Designing a minibinder against an ArsR-type helix-turn-helix protein

The target is an HTH ArsR-type domain-containing protein from Actinomycetes, possibly just one domain of it.

Target sequence: MAAAFKALSDPVRVRLLSLIASHPGGEAYVNTLSSAFDLTGPTISHHLRVLRNAGLIDCERRGTWVFYWVIPSALERLSAVLNVPAKTVP

The starting binder is a helical protein of 89 residues: LKEKFRSFSLKQLENVLVQMYFRSRDALKKEGNYELLNFLYRLAEAADSGDRAAIAAVIDDLDSFSEDDRRMLRSELSVEYAFMQRANQ

Predicted starting complex, target first:
């Protein structure tokens, strides 16, 4: 759990996670993700590796194309930690 | 439809067409629409090559598809374009 929050302490990685999670169909082509930033390919790859090593995203090679998605169990765990029922928050 | 494809940069075409293929693949397989499925694969592959002449040759085959197929493609393209616009903000 702490590793996930550490991985998300960088604004680039927060935005990467958000883009991956929000892409129609729930998975995103790596070049589309890279195109959203004014950063080098290796820099984007580094950030994606940090997110993957933290257990937040995974990827699959499909021929010459690489796709990323958010690991559903990681989202569930993060949501459970942050979810406070409205009527229990004074 | 053809004009929308021709309005994109090569980089935009690659990103959009690769995503459209993989997003549509399972539904088209289930429907048995393998002609459109293969067309989308050929289009994504041509876009990946960066060869505008190859892309144009594949785009010309759009005339052989039904209006229902072309309407679906316009809808999927609009989805990807909207995401691209949001992602660049």
């Amino acid at each position: 759990m702490a590793a996930a929050f550490k991985a998300l302490s960088d604004p680039v990685r927060v935005r990467l996670l958000s883009l991956i999670a929000s892409h129609p169909g729930g998975e995103a082509y790596v070049n589309t993700l890279s195109s959203a930033f004014d950063l080098t390919g290796p820099t984007i790859s580094h950030h994606l590796r940090v997110l993957r090593n933290a257990g937040l995203i995974d990827c699959e090679r499909r021929g010459t194309w690489v796709f990323y998605w958010v690991i559903p169990s990681a989202l569930e765990r993060l949501s459970a930690v942050l979810n406070v029922p409205a009527k229990t928050v004074p | 439809l053809k004009e929308k494809f021709r309005s994109f940069s090569l980089k935009q075409l690659e990103n959009v067409l690769v995503q459209m293929y993989f997003r549509s693949r399972d539904a088209l397989k289930k429907e048995g629409n393998y002609e459109l499925l293969n067309f989308l694969y050929r289009l994504a592959e041509a876009a990946d090559s960066g060869d505008r002449a190859a892309i144009a040759a594949v785009i010309d085959d759009l005339d052989s598809f039904s209006e229902d197929d072309r309407r679906m493609l316009r809808s999927e393209l609009s989805v990807e374009y909207a995401f691209m616009q949001r992602a660049n903000q």

The site spans target helix residues such as Arg15, Leu19 and Thr32, a loop stretch from His23 to Tyr29, and strand residues Arg62, Trp65 and Phe67. All structures and binding outcomes here are computed by a model, not measured. Each step starts from the working design, the best so far, and is compared with it.

Step 1. Does Q19N, in binder helix 2, make predicted binding tighter, looser or the same? Result: Tighter. Like glutamine, asparagine hydrogen-bonds to target His23, Thr32 and the Tyr29 backbone, though it packs only against His23, no longer against Tyr29, Thr32 or Phe67. The shorter amide may hold those bonds with less flexibility to lose. Binder Arg25 also stops crowding the like-charged target Arg62. The change is kept.

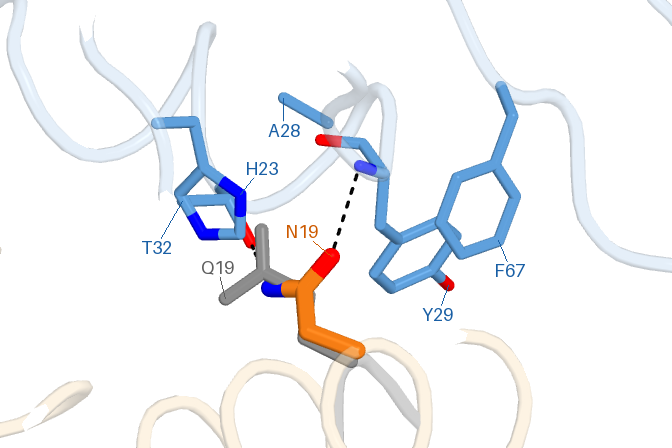
Q19N beside target His23, Tyr29, Thr32 and Phe67, with the old side chain gray, the new one orange and target residues blue. Only one of the repeated predictions is pictured each time, with dashes for its possible hydrogen bonds; the description keeps to bonds found in a majority of the models.

Step 2. Is E80H, in helix 5, likely to harm binding? Result: Yes, the predicted harm is large. Glutamate hydrogen-bonds to target His23, whereas histidine rests against target Pro24 instead. That packing seems a poor substitute for a carboxylate paired with the His23 ring. Glu80 stays.

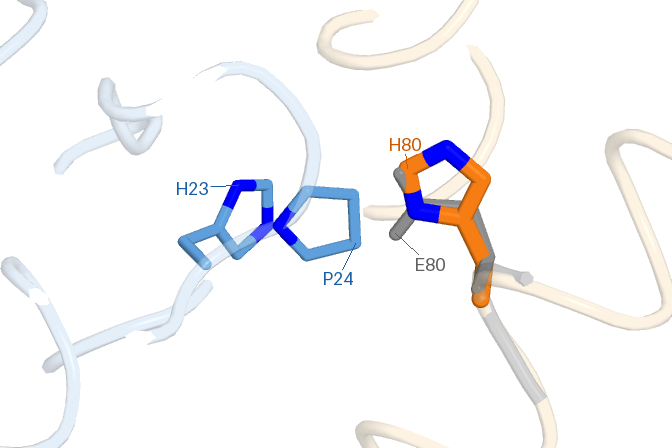
E80H with target His23 and Pro24.

Step 3. What happens to binding when helix 2 carries R23I? Result: It probably deteriorates sharply. Arginine lies along target Pro24 and Gly25, but isoleucine reaches only Pro24, and binder Arg25 again approaches target Arg62. A short, branched side chain may be unable to follow this loop. The change is dropped.

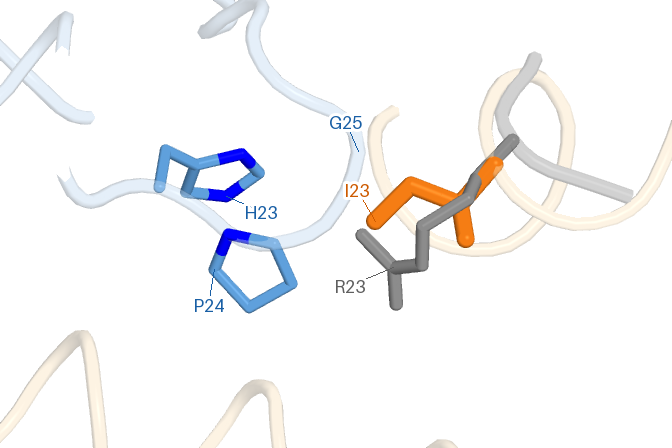
R23I with target His23, Pro24 and Gly25.

Step 4. Does A87D, late in helix 5, give a better, worse or equivalent binder? Result: A much worse one, by prediction. The backbone of Ala87 hydrogen-bonds to target Arg15. Aspartate might seem a natural partner for arginine, yet it only grazes target Arg15 and Leu19, and binder Glu80 loses its bond to target His23. The larger, charged group may unsettle the helix, and Ala87 remains.

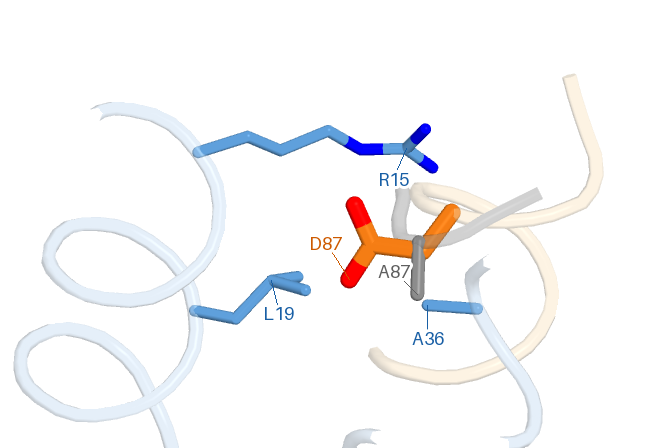
A87D with target Arg15, Leu19 and Ala36.

Step 5. Hypothetically, would K11R, V18G, V79I and F83I together make binding worse or better? Result: Far worse in the model, which finds no reliable docking arrangement. Binder Lys11 only brushes target Ser35, but Val18 packs against target Tyr29, Trp65 and Phe67, Val79 against Pro24, and Phe83 against Leu19, Ser22, His23, Pro24 and Thr32. Lost nonpolar bulk at 18 and 83 is a plausible cause, though no change is isolated. All are discarded.

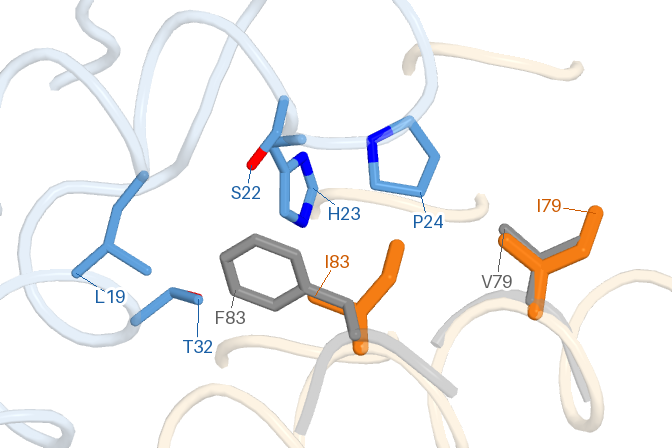
F83I and V79I, laid onto the earlier design's pose, with target Leu19, Ser22, His23, Pro24 and Thr32.

Step 6. Does R23D raise, lower or preserve predicted binding? Result: It lowers it greatly. The model cannot place this variant with confidence, so its contacts are unknown. Aspartate reverses the charge and presumably lacks the length with which arginine covers target Pro24 and Gly25. Arg23 stays.

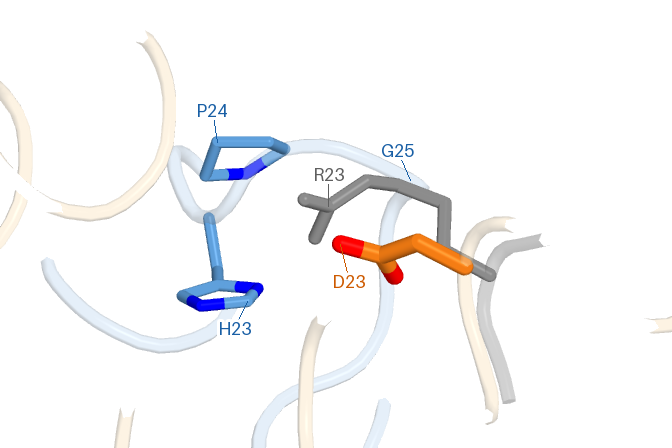
R23D with target His23, Pro24 and Gly25.

Step 7. What is the verdict on E14Q, in helix 2: tighter, looser or the same? Result: Looser, as modelled. Glutamate hydrogen-bonds to target Tyr29 and packs against it, while glutamine hardly meets it. Binder Asn15 loses touch with that ring too. Reduced coverage of Tyr29 probably explains the decline, and the change is set aside.

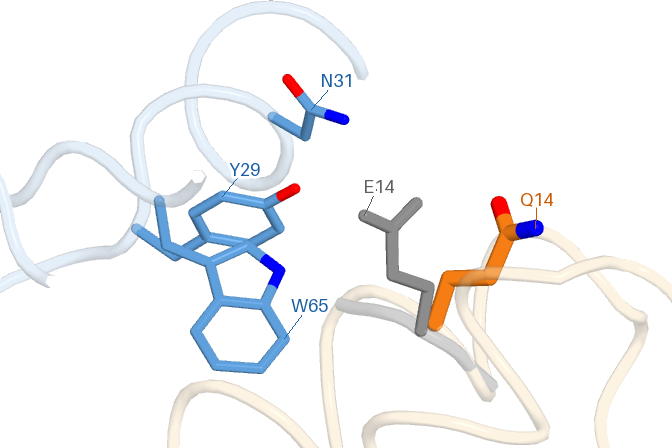
E14Q with target Tyr29, Asn31 and Trp65.

Step 8. Is F22L, in helix 2, likely to be harmful to binding? Result: Yes, it is predicted to be very harmful. Phenylalanine sits against target Arg62, Trp65 and Phe67, and with leucine no dependable complex emerges. Aromatic rings and an arginine suit a flat aromatic partner, so being nonpolar may not be enough. Phe22 remains.

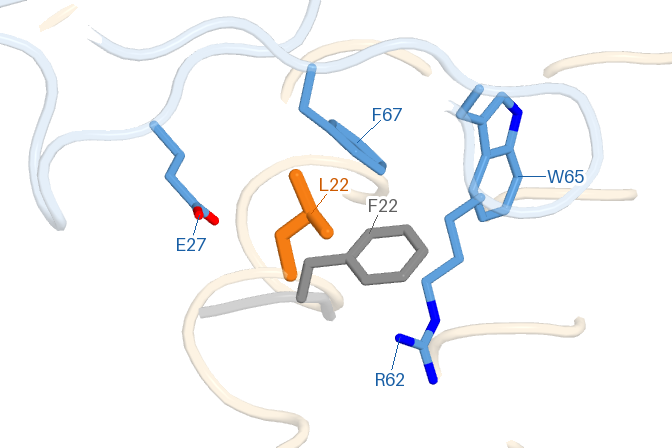
F22L with target Arg62, Trp65 and Phe67.

Step 9. What happens to binding with E45K, in helix 3? Result: It probably improves. Glutamate scarcely reaches target Trp65, whereas lysine packs against it. Lysine's longer hydrocarbon stem and positive tip both suit an electron-rich indole ring, which may account for the gain. Lys45 joins Asn19 in the working design.

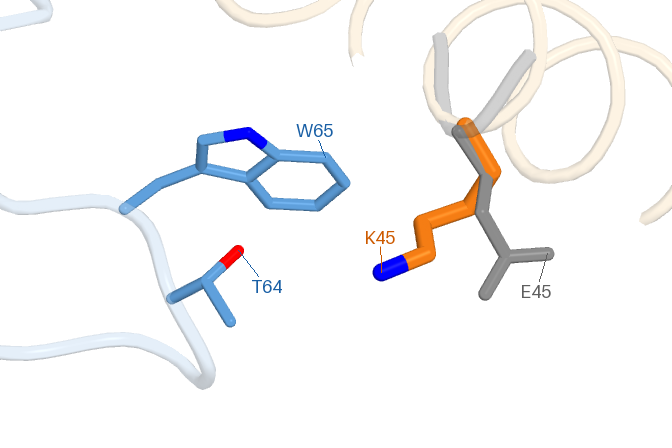
E45K with target Thr64 and Trp65.

Step 10. With Lys45 in place, does R23I make a better, worse or equivalent binder? Result: A far worse one, the model predicts. Isoleucine again keeps target Pro24 and loses Gly25, and binder Asn19 loses its hydrogen bond to target His23. Hydrogen bonds gained by binder Glu14, Asn15 and Asp48 apparently do not make up for the poorer hold on this loop. Arg23 is retained.

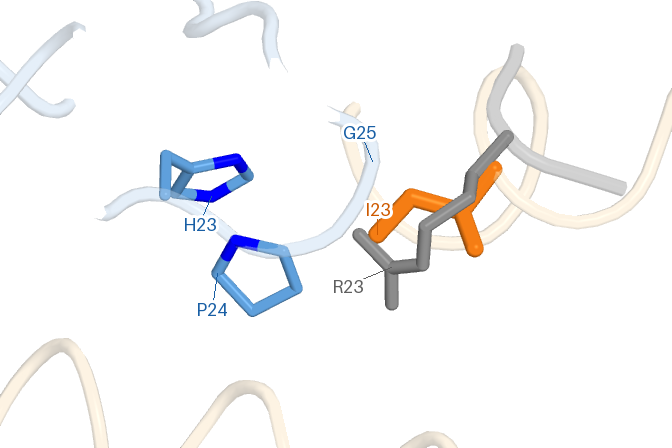
R23I with target His23, Pro24 and Gly25.

Step 11. Would E14R, K30R, Y41I and Q85L together be expected to make binding worse or better? Result: Better. Arg14 gives up glutamate's hydrogen bond to target Tyr29 but packs against both Tyr29 and Asn31. In helix 3, Ile41 lies on target Trp65 as tyrosine did, and Asp48 gains a hydrogen bond to that ring. Binder positions 30 and 85 have no stable target contact before or after. The credit belongs to the set, and all four changes are carried forward.

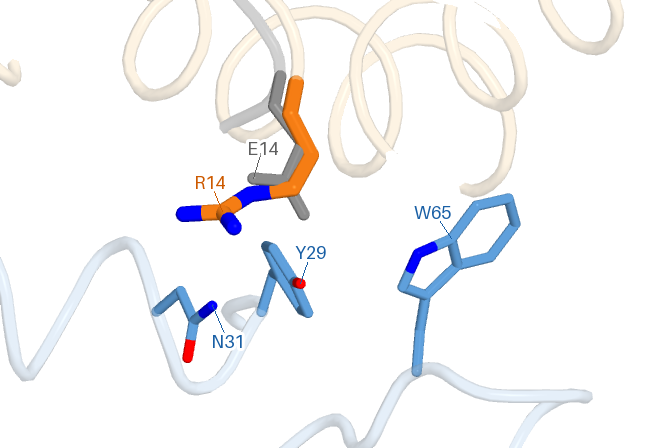
E14R with target Tyr29, Asn31 and Trp65.

Step 12. Does F22M raise, lower or preserve binding in the model? Result: It lowers it substantially. Methionine keeps contact with target Arg62 and Phe67 but not Trp65, which binder Tyr21 now touches. A flexible chain seems unable to span this patch as the phenyl ring does. The change is dropped.

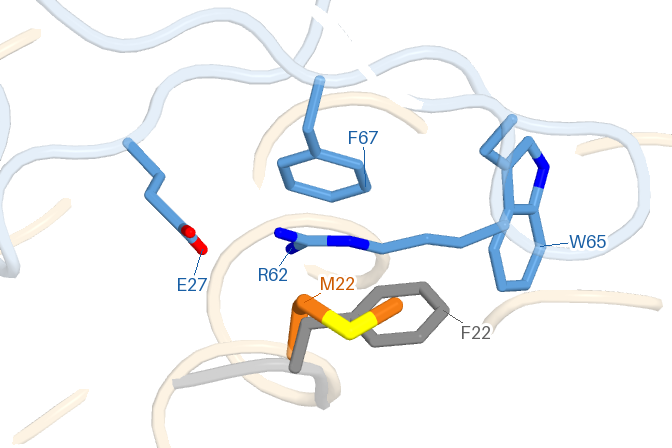
F22M with target Arg62, Trp65 and Phe67.

Step 13. On the current working design, is predicted binding with F22L tighter, looser or the same? Result: Much looser. Leucine touches target Arg62 and Phe67 but misses Trp65. Binder Tyr21 picks up Trp65 while Ile41 loses it, and binder Arg25 comes close to the like-charged target Arg62. This again suggests a need for the ring's breadth, and Phe22 stays.

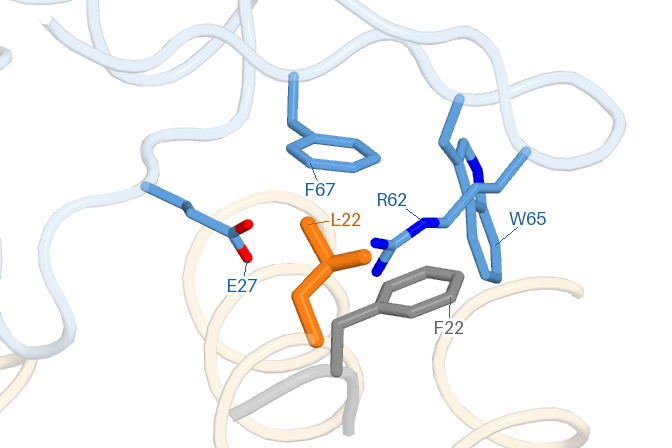
F22L with target Arg62, Trp65 and Phe67.

Step 14. Are K45R, F83R, A87L and N88R together likely to harm binding? Result: Yes, severely, by prediction, and no trustworthy pose is found. The set alters Lys45 on target Trp65, Phe83 on target Leu19 and its neighbours, Ala87 at target Arg15, and the marginally involved Asn88. Replacing a well-packed ring with a charge could be costly, as could added positive charge near Arg15, but the causes cannot be separated. None is kept.

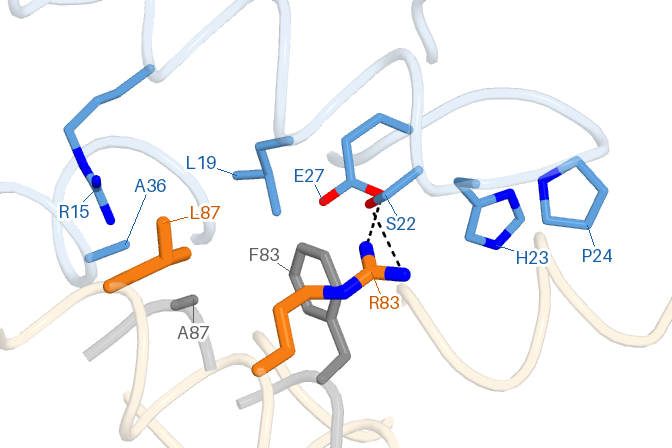
F83R and A87L with target Arg15, Leu19, His23 and Pro24.

Step 15. What happens to binding when helix 2 carries N15T? Result: It probably deteriorates a great deal. Asparagine hydrogen-bonds to target Ser35 and the Asn31 backbone. Threonine packs against target Tyr29, Asn31 and Thr32 but makes neither bond, perhaps for lack of reach. Binder Arg14 also loses its packing, and Asp48 its bond to target Trp65. Asn15 remains.

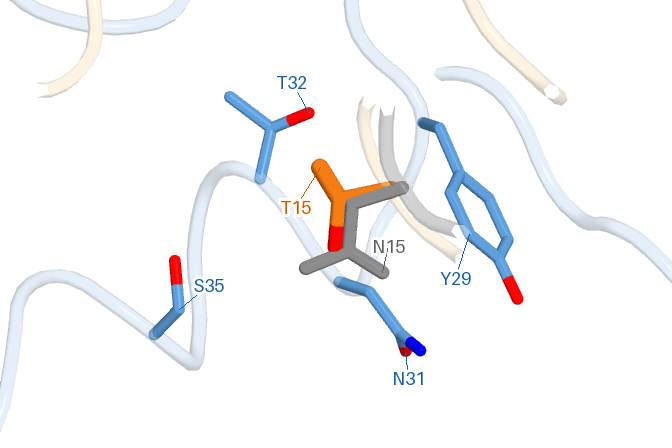
N15T with target Tyr29, Asn31, Thr32 and Ser35.

Step 16. Does R14K give a better, worse or equivalent binder? Result: A worse one, as computed. Lysine packs against target Tyr29 and even hydrogen-bonds to it, but misses Asn31. Binder Lys45 no longer packs on target Trp65, and Asp48 loses its bond there. Arginine's broad, flat tip may matter beyond its charge, and Arg14 stays.

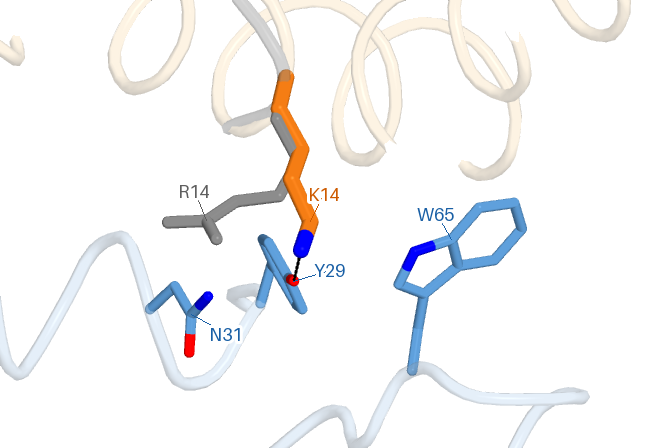
R14K with target Tyr29, Asn31 and Trp65.

Step 17. Hypothetically, would R14F, F22Y, V79S and A87R together make binding worse or better? Result: Far worse in the model, with no convincing placement on the target. The changes disturb positions that meet target Tyr29, Trp65, Pro24 and Arg15, respectively. Serine offers less nonpolar surface, and Arg87 could repel target Arg15, but no single change, including the added hydroxyl at 22, can be blamed. The set is discarded.

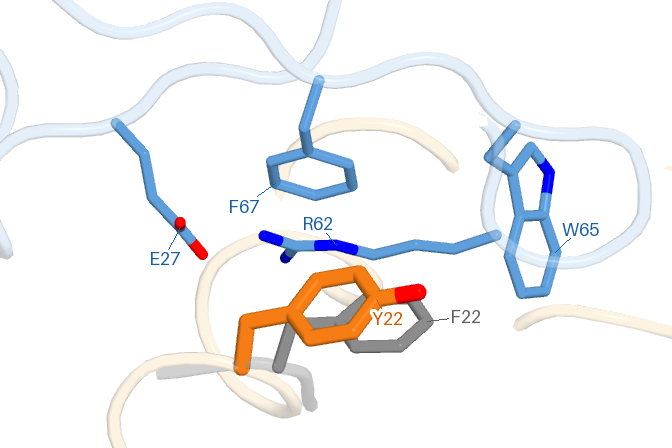
F22Y, laid onto the earlier design's pose, with target Arg62, Trp65 and Phe67.

Step 18. Do R14M, R23F, V79F and E80Q together raise, lower or preserve predicted binding? Result: They lower it greatly, leaving the binding mode uncertain. Binder Arg14 normally covers target Tyr29 and Asn31, while Arg23, Val79 and Glu80 meet the target's His23 to Gly25 loop. Bulky rings could crowd that loop, and glutamine may pair less well with His23, but these effects are not tested separately. The working design is unchanged.

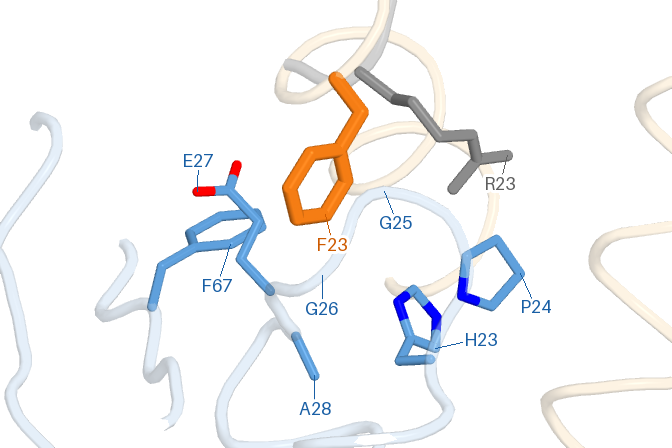
R23F, laid onto the earlier design's pose, with target His23, Pro24 and Gly25.

The best design is the one from step 11, carrying E14R, Q19N, K30R, Y41I, E45K and Q85L. It is predicted to bind far better than the start, through a confidently modelled interface.

Final sequence: LKEKFRSFSLKQLRNVLVNMYFRSRDALKREGNYELLNFLIRLAKAADSGDRAAIAAVIDDLDSFSEDDRRMLRSELSVEYAFMLRANQ

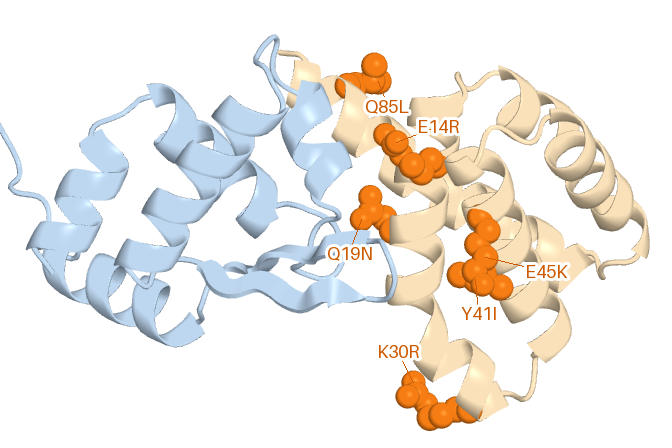
The whole final complex, with the target pale blue, the binder pale orange and side chains that differ from the start as orange spheres.

What does this target want from a binder? Along helix 2, the predictions favor phenylalanine at 22 against target Arg62, Trp65 and Phe67, and asparagines at 15 and 19 for hydrogen bonds to the target's Tyr29 to Ser35 stretch. They also favor long arginines at 23, over target Pro24 and Gly25, and at 14, over Tyr29 and Asn31, though Arg14 arrives as part of a set. In helix 3 they favor lysine at 45 on target Trp65, alongside binder Ile41, Ala44 and Asp48. In helix 5 they favor glutamate at 80 for target His23 and a small alanine at 87, whose backbone meets target Arg15. Binder Val18, Val79 and Phe83 supply nonpolar packing that looks worth keeping, although they are changed only in groups.

The predictions argue against leucine or methionine at 22, short side chains at 23, threonine at 15, glutamine or lysine at 14, histidine at 80 and aspartate at 87. Keeping a residue's charge or nonpolar character does not appear sufficient when the replacement covers less of the target.